# Reshaping a nanobody against BbsC

The target is BbsC, a bacterial 2-[hydroxy(phenyl)methyl]-succinyl-CoA dehydrogenase. The site is a patch made mostly of loops and helices, mixing charged, polar and aromatic side chains.

Target sequence: MGSFKDRVVLIESVGDDIAYAIARKVASKGAKLALFDIDGKNTSDIVARLKEDGIEALGVTGDPADCTGVKQAIGVIMEKYGKIDVLINNSDYFVENDIVETKAQGWYQGAKNNIDPAFFLCREVIPIMRKQSYGRIVNIGSIEYLGLPQTSVYSAAKSSMLGFTRSLALETANDKITVNWVVKGTIHKSNMSQEQEEKMAAKIPVQKLGTPEDVAGAVTFFAADTSKFITGQTFFVCGGKSLSFSMSI

Starting nanobody, 124 residues: QVQLQESGGGLVQAGGSLKLSCTASGLTRGANRMGWFRQIARKKREFVASIAVFSTRTNYLDSVKGRFIISRDDAKNTLYLQMNSLKPEDTAVYYCAATIYYGGSTRGDRTTYWGQGTQVTVSS

Here is the predicted structure of the unmutated complex.
Amino acid sequence: MGSFKDRVVLIESVGDDIAYAIARKVASKGAKLALFDIDGKNTSDIVARLKEDGIEALGVTGDPADCTGVKQAIGVIMEKYGKIDVLINNSDYFVENDIVETKAQGWYQGAKNNIDPAFFLCREVIPIMRKQSYGRIVNIGSIEYLGLPQTSVYSAAKSSMLGFTRSLALETANDKITVNWVVKGTIHKSNMSQEQEEKMAAKIPVQKLGTPEDVAGAVTFFAADTSKFITGQTFFVCGGKSLSFSMSI
Amino acid sequence: QVQLQESGGGLVQAGGSLKLSCTASGLTRGANRMGWFRQIARKKREFVASIAVFSTRTNYLDSVKGRFIISRDDAKNTLYLQMNSLKPEDTAVYYCAATIYYGGSTRGDRTTYWGQGTQVTVSS
Repeated sequence: MGSFKDRVVLIESVGDDIAYAIARKVASKGAKLALFDIDGKNTSDIVARLKEDGIEALGVTGDPADCTGVKQAIGVIMEKYGKIDVLINNSDYFVENDIVETKAQGWYQGAKNNIDPAFFLCREVIPIMRKQSYGRIVNIGSIEYLGLPQTSVYSAAKSSMLGFTRSLALETANDKITVNWVVKGTIHKSNMSQEQEEKMAAKIPVQKLGTPEDVAGAVTFFAADTSKFITGQTFFVCGGKSLSFSMSI
Repeated sequence: QVQLQESGGGLVQAGGSLKLSCTASGLTRGANRMGWFRQIARKKREFVASIAVFSTRTNYLDSVKGRFIISRDDAKNTLYLQMNSLKPEDTAVYYCAATIYYGGSTRGDRTTYWGQGTQVTVSS
């Protein structure tokens, strides 16, 4: 009866509440979880938190921005579950920068942290999904891909996911694989002050910050069997904030 | 596990110089900013200097500007504080700090890690 019964859902970057909300939502619908993060504390914490909810999950620690690390992690997941039906790419490593103060390595580090995980994971997982004749890839982006001052490194990295998502969607369309992009706006975090929250909410048409559950709802919609005709799409979860930008966007 | 280790403290005469070092380990994706704080006896810990990682951007406490130079070896993940023209008022325990931002652009998921501190004593 669960819409994700017997589905193996791989989530990369699991140190935030968005990853937890996704994991909990798909597991409540019957999914098996593989949770991959560079930081062993993040994997241990989310596995323990899910266990308190009665949810078992496989935690895997490794560097998703490293080709060898990704191959090893996929090997562990395949040994445990024998398949990967859903890939959620959740890397989101904010960096603030001034263009002339940024060293060249800062540019490359921004790309490594924010782009490379999705690239390496898609490269390893798509062949698996092709053999299965089933796949769902959901990339999670951020509205700052449209540009803000002092974020040229971050915004460039996030915007790259538009072309990446669309290209892979076309490339895999005949394989029963969909590839979509969920672009989050300003999402509530537990350590925000009430004053900070109110100030940010005032800039959003719905007058509220989003929640991790708002993002998880969209992600699970694209990850479901019923979304088989939806691919290559950009979907904003932003409370209308994206409409503050150009109509061409 | 993130660990910060300071070194280079000690006793120095007024007008002298010291160079503090801080080596960071366990920073899997690196810090966004690193910095130095100090605690003068019976006072609150105060900011001294910071540097954005992979950046030339630095900030200084006004009273140390021009005398202290913060720098970082990006390859070794090591933070330095060159302290020149030292005054007795600079006597303090100096702490290294590293800040990591998780998640999106709101900076909401900030975590700061601290070292154990190194004593700097400036004699008159």

Each variant is made from the best design so far, called the parent, and compared with it. Replacements are always in the binder, whose three binding loops are CDR1, CDR2 and CDR3. Numbering runs sequentially along each chain and follows no antibody scheme. All structures and binding changes here are computed, and none has been checked by experiment.

## 1. T56P, G103F and T106I

Problem: What happens with T56P in CDR2 plus G103F and T106I in CDR3?

Solution: The variant is a far poorer predicted binder and cannot be placed reliably on the target. In the parent, Thr56 hydrogen-bonds to the backbone of target Glu101, and Thr106 to target Lys189. Proline lacks a backbone NH, and neither proline nor isoleucine has a hydroxyl, so lost hydrogen bonds may contribute.

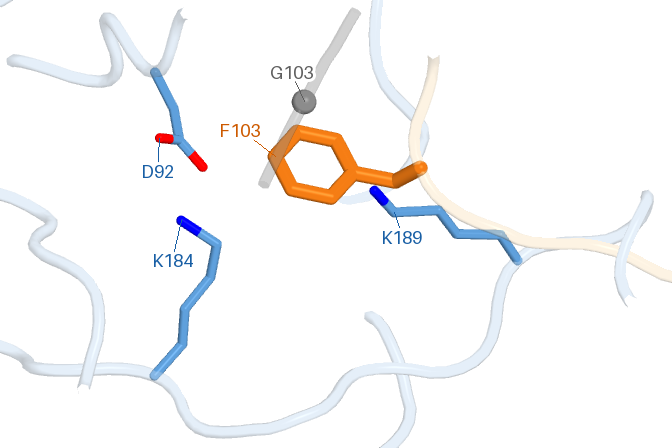
G103F laid onto the parent's pose, with the old residue gray, the new one orange, and target Asp92, Lys184 and Lys189 blue. Here and below, any dashes link polar atoms that lie close in one sampled model; the description keeps to bonds found in a majority of the models.

## 2. Y101Q and Y102R

Problem: How does CDR3 respond to trading neighboring tyrosines through Y101Q and Y102R?

Solution: The pair is predicted to improve binding, and this variant becomes the parent. Binder Tyr102 only grazes the target, whereas Arg102, in a shifted pose, forms a salt bridge with target Asp16, hydrogen-bonds to Ser13 and lies against Tyr93. Binder Gln101 keeps the tyrosine's contact with target Phe94 and adds a backbone hydrogen bond to it. Charge pairing plausibly helps, though neither replacement is tested alone.

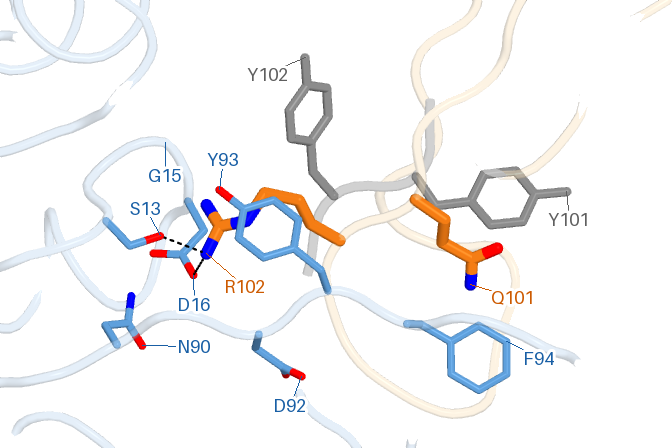
Y101Q and Y102R near target Ser13, Asp16, Tyr93 and Phe94.

## 3. F54I, S105G and T106I

Problem: What comes of combining F54I in CDR2 with S105G and T106I in CDR3?

Solution: Predicted binding is greatly impaired, and no dependable complex emerges. The parent's Phe54 rests on a target helix at Gln105, Gly106 and Gln109. Branched isoleucine may cover that surface less well than a flat ring, and the new glycine may loosen CDR3.

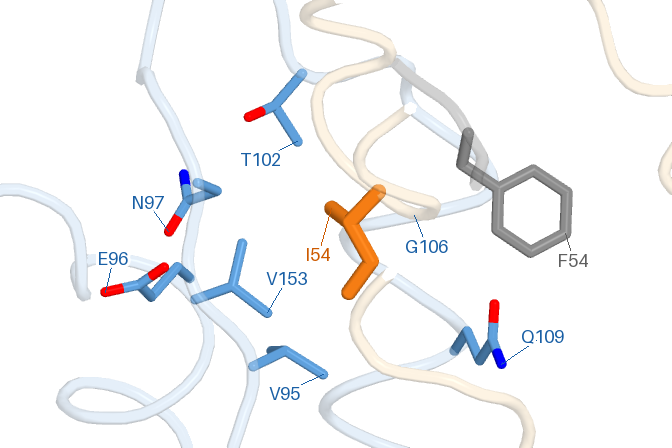
F54I near target Val95, Gly106 and Gln109.

## 4. F54M, S55V and T106Y

Problem: How do F54M, S55V and T106Y fare together?

Solution: This variant is far inferior by the score, and its placement is uncertain. Flexible methionine replaces the binder's helix-facing ring, while valine removes the Ser55 hydroxyl that bonds to the backbone of target Glu101. Either could matter, as could the added bulk of tyrosine.

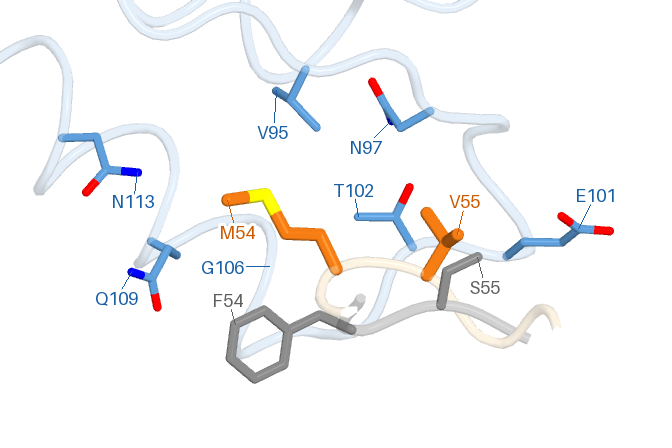
F54M and S55V near target Glu101, Gly106 and Gln109.

## 5. S55H and S105F

Problem: What if two serines become rings, through S55H and S105F?

Solution: The variant is predicted to bind more weakly. Binder His55 touches target Asn97 and Glu101 but gives up serine's hydrogen bond to the Glu101 backbone. Binder Phe105 keeps a backbone bond to target Glu144 and adds contact with Leu148. The extra packing apparently fails to offset the disturbance in CDR2.

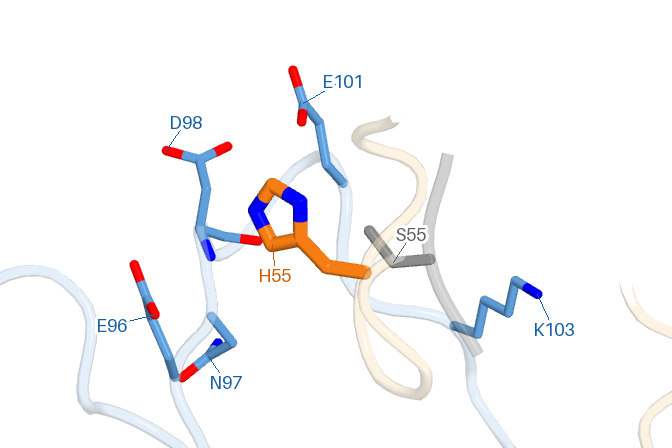
S55H near target Asn97, Glu101 and Lys103.

## 6. F54L and G103D

Problem: What is the effect of pairing F54L with G103D?

Solution: The result is a much poorer predicted binder with no trustworthy pose. The parent's Gly103 bonds backbone to backbone with target Asp92, so an aspartate here could bring like charges together. Leucine also removes the binder's ring from the target helix, leaving the cause unresolved.

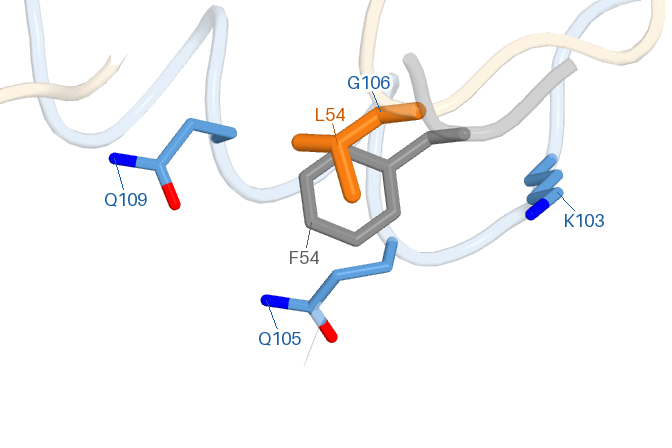
F54L near target Lys103, Gln105, Gly106 and Gln109.

## 7. N32P, F54Y and T56Q

Problem: Where do N32P in CDR1 and F54Y and T56Q in CDR2 lead?

Solution: They are predicted to impair binding severely, and the complex cannot be modelled with confidence. Tyrosine keeps the ring facing target Gly106 but adds a hydroxyl that needs room. Binder Asn32 only brushes target Phe94, yet proline there could distort CDR1.

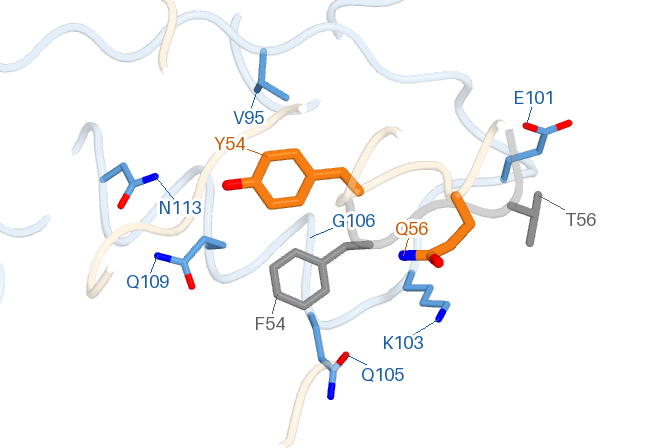
F54Y and T56Q near target Glu101, Lys103 and Gly106.

## 8. F54G and Q101Y

Problem: What does F54G do alongside Q101Y, which restores a starting residue?

Solution: Much weaker binding is predicted, without a settled pose. Glycine leaves no side chain to cover the target helix. The returning tyrosine may also cost the backbone bond to target Phe94, which the starting design lacks at this position.

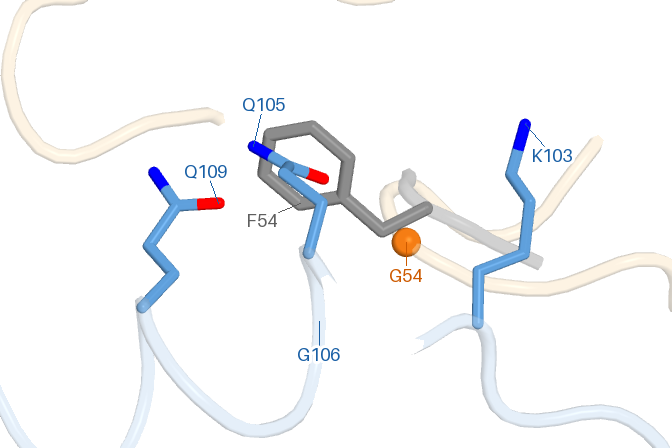
F54G near target Gln105, Gly106 and Gln109.

## 9. F54Q, R102Y and T106M

Problem: How does the design respond to F54Q, R102Y and T106M?

Solution: By the score it is far inferior, and its contacts cannot be read reliably. Tyrosine cannot reproduce the salt bridge from binder Arg102 to target Asp16, and polar glutamine replaces the ring on the helix. Two separate anchors probably suffer at once.

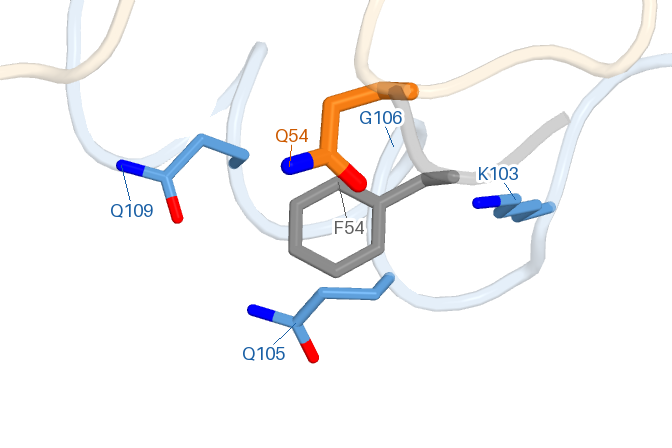
F54Q near target Lys103, Gly106 and Gln109.

## 10. S55K

Problem: What does S55K do by itself?

Solution: It makes a poorer predicted binder. Binder Ser55 bonds to the backbone of target Glu101, whereas Lys55 reaches to the backbone of target Glu96 and touches Asn97. Meanwhile, binder Thr56 loses its backbone bond to target Glu101, and binder Arg57 loses its packing there. As with histidine, a larger side chain seems to unsettle its neighbors.

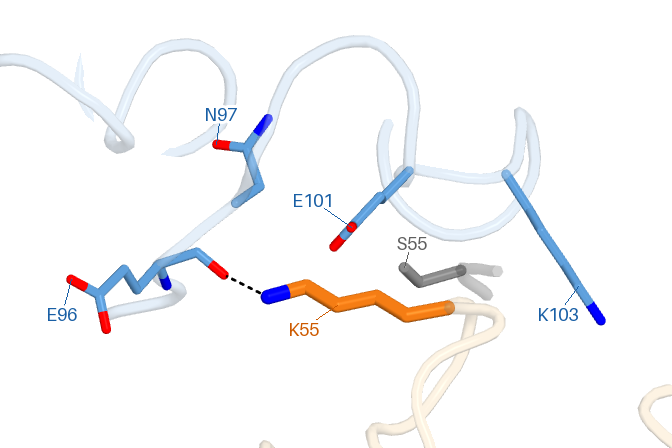
S55K near target Glu96, Asn97 and Glu101.

## 11. D109S

Problem: What follows when D109S removes a negative charge from CDR3?

Solution: Predicted binding is about the same, so the parent stays. Binder Asp109 lies against target Lys189, while Ser109 merely skims target Gly15. The pose shifts, and binder Arg29 gains a hydrogen bond to target Asn113 as binder Gln101 loses its hold on target Phe94. Such gains and losses appear to cancel.

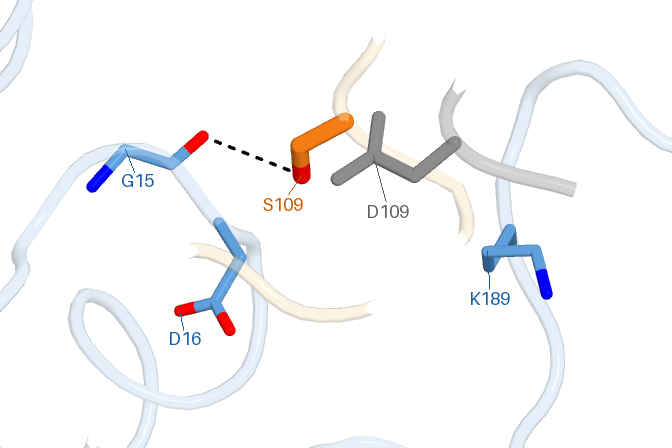
D109S near target Gly15, Asp16 and Lys189.

## 12. F54G and G103S

Problem: How does a variant with F54G and G103S compare?

Solution: It is predicted to bind far more weakly and finds no convincing position on the target. The packing of binder Phe54 against the helix is necessarily gone. That loss could mask whatever the new serine does near target Asp92.

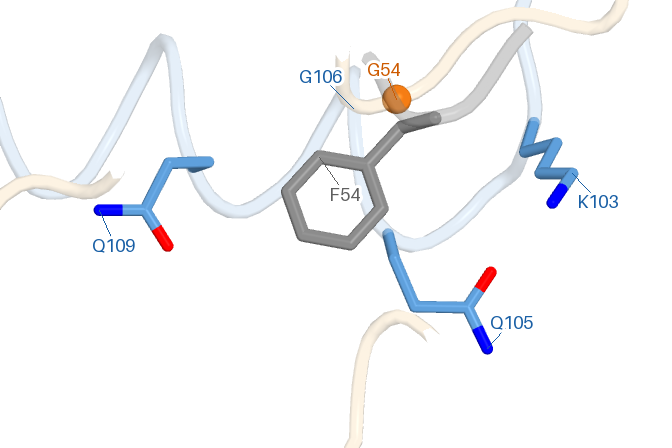
F54G beside target Lys103, Gln105, Gly106 and Gln109.

## 13. G103N, T106S and R107G

Problem: What do G103N, T106S and R107G do within CDR3?

Solution: This variant is a better predicted binder, and all three replacements carry forward. Binder Asn103 keeps glycine's backbone bond to target Asp92 and adds hydrogen bonds to target Asp16 and Lys184. An amide both donates and accepts hydrogen bonds, which suits a spot between an acid and a base. Binder positions 106 and 107 make little or no contact before or after, so asparagine is the likeliest contributor, though it is not isolated.

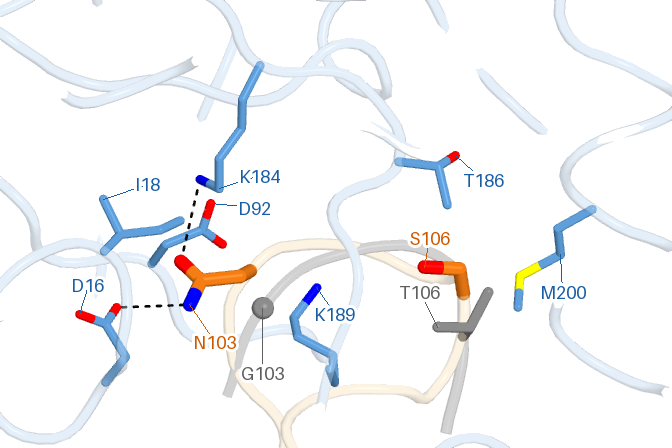
G103N and T106S near target Asp16, Asp92, Lys184 and Met200.

## 14. N103F and D109W

Problem: What happens when N103F and D109W bring aromatic rings into CDR3?

Solution: Predicted binding drops sharply. Binder Phe103 leans on target Gly15 and Asp16 but loses asparagine's hydrogen bonds to Asp16, Asp92 and Lys184. Binder Trp109 leaves target Lys189 and finds no steady partner. Nonpolar bulk seems a poor substitute for this polar network.

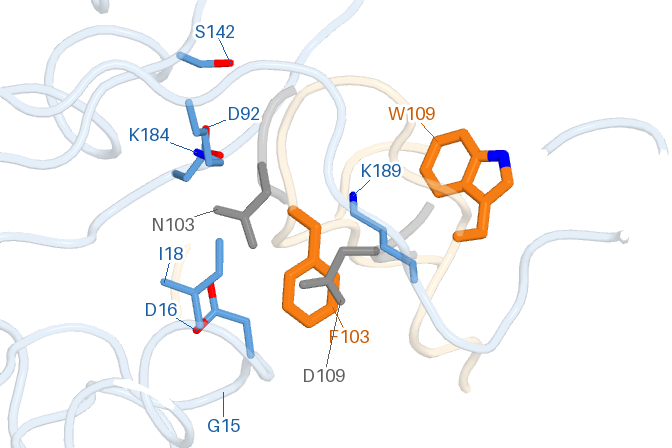
N103F and D109W near target Asp16, Asp92, Lys184 and Lys189.

## 15. Q101Y, R102Y and N103G

Problem: What if Q101Y, R102Y and N103G return this stretch to its starting sequence?

Solution: The reversal is far inferior by the score. Binder Tyr101 still touches target Phe94 but loses the backbone bond, and the links from binder positions 102 and 103 to target Ser13, Asp16 and Lys184 vanish. Because T106S and R107G remain, those two evidently cannot sustain the parent's predicted binding by themselves.

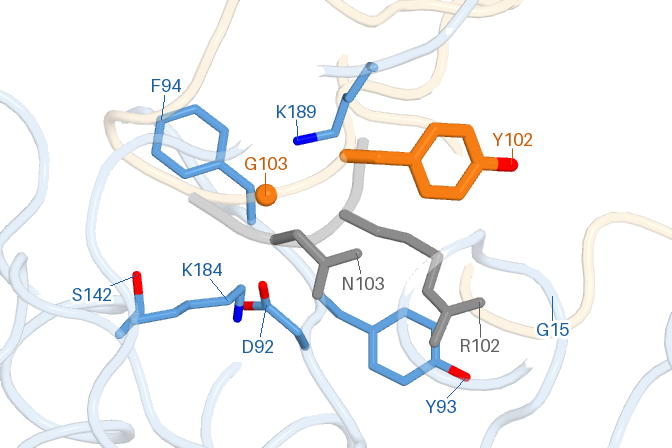
R102Y and N103G near target Asp92, Phe94, Lys184 and Lys189.

## 16. G30L

Problem: What does adding a side chain in CDR1 through G30L do?

Solution: The variant is predicted to bind more tightly and becomes the parent. Binder Gly30 has no lasting contact, whereas Leu30 settles against target Tyr93 and Asn113, probably covering exposed aromatic surface. Binder Leu27 also gains contact with target Ile38, and binder Gln1 with target Asp39 and Lys41. Here the gain belongs to a single replacement.

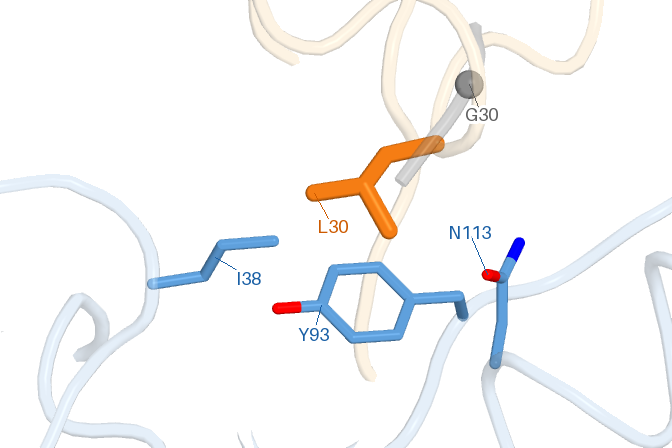
G30L near target Ile38, Tyr93 and Asn113.

## 17. D109Y

Problem: How does D109Y in CDR3 affect the design?

Solution: Predicted binding is essentially unchanged, and the parent is kept. Binder Tyr109 removes a negative charge close to target Asp16 and lies against target Asp16, Asp17 and Lys189. That looks favorable, so the contacts do not explain the tie.

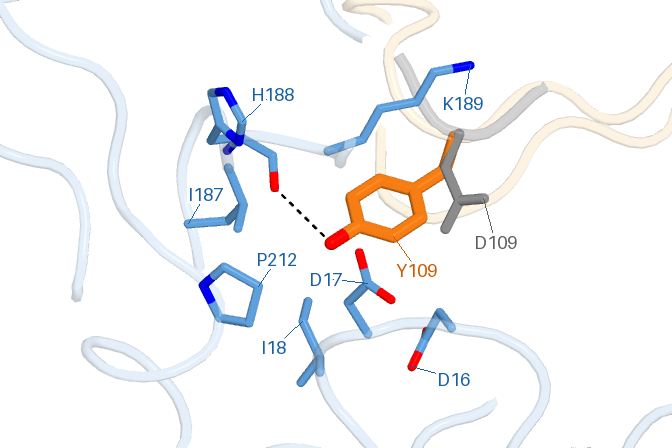
D109Y near target Asp16, Asp17 and Lys189.

## What BbsC wants from a binder

The best design comes from variant 16 and carries G30L, Y101Q, Y102R, G103N, T106S and R107G. It is a far better predicted binder than the start, with a confidently modelled interface.

Final sequence: QVQLQESGGGLVQAGGSLKLSCTASGLTRLANRMGWFRQIARKKREFVASIAVFSTRTNYLDSVKGRFIISRDDAKNTLYLQMNSLKPEDTAVYYCAATIQRNGSSGGDRTTYWGQGTQVTVSS

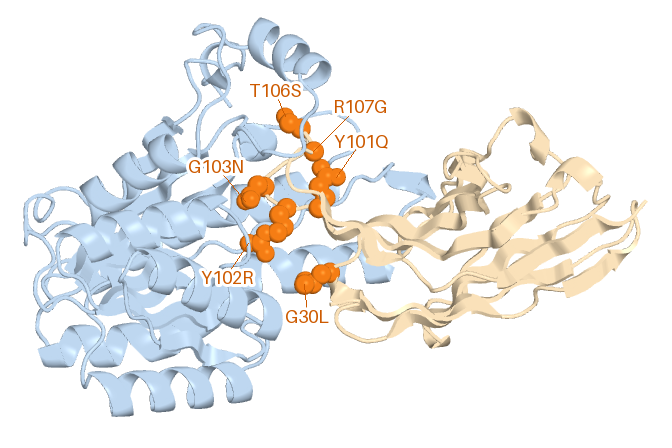
The final complex, with the target pale blue, the binder pale orange and side chains that differ from the start as orange spheres.

The predictions favor a polar CDR3. Binder Gln101 pairs its backbone with target Phe94, Arg102 supplies a positive charge for target Asp16, and Asn103 bridges target Asp16 and Lys184. In CDR1 they favor a hydrophobic leucine at position 30, against target Tyr93.

In CDR2 they favor keeping Phe54 on the target helix, with small, polar Ser55 and Thr56 beside the backbone of target Glu101. Every variant replacing Phe54 fares far worse, although each carries other replacements too.

The changes to avoid, by these predictions, are large side chains at binder position 55, tyrosine at 102, and probably phenylalanine or aspartate at 103. Binder position 109 is more forgiving, accepting serine or tyrosine with little predicted change.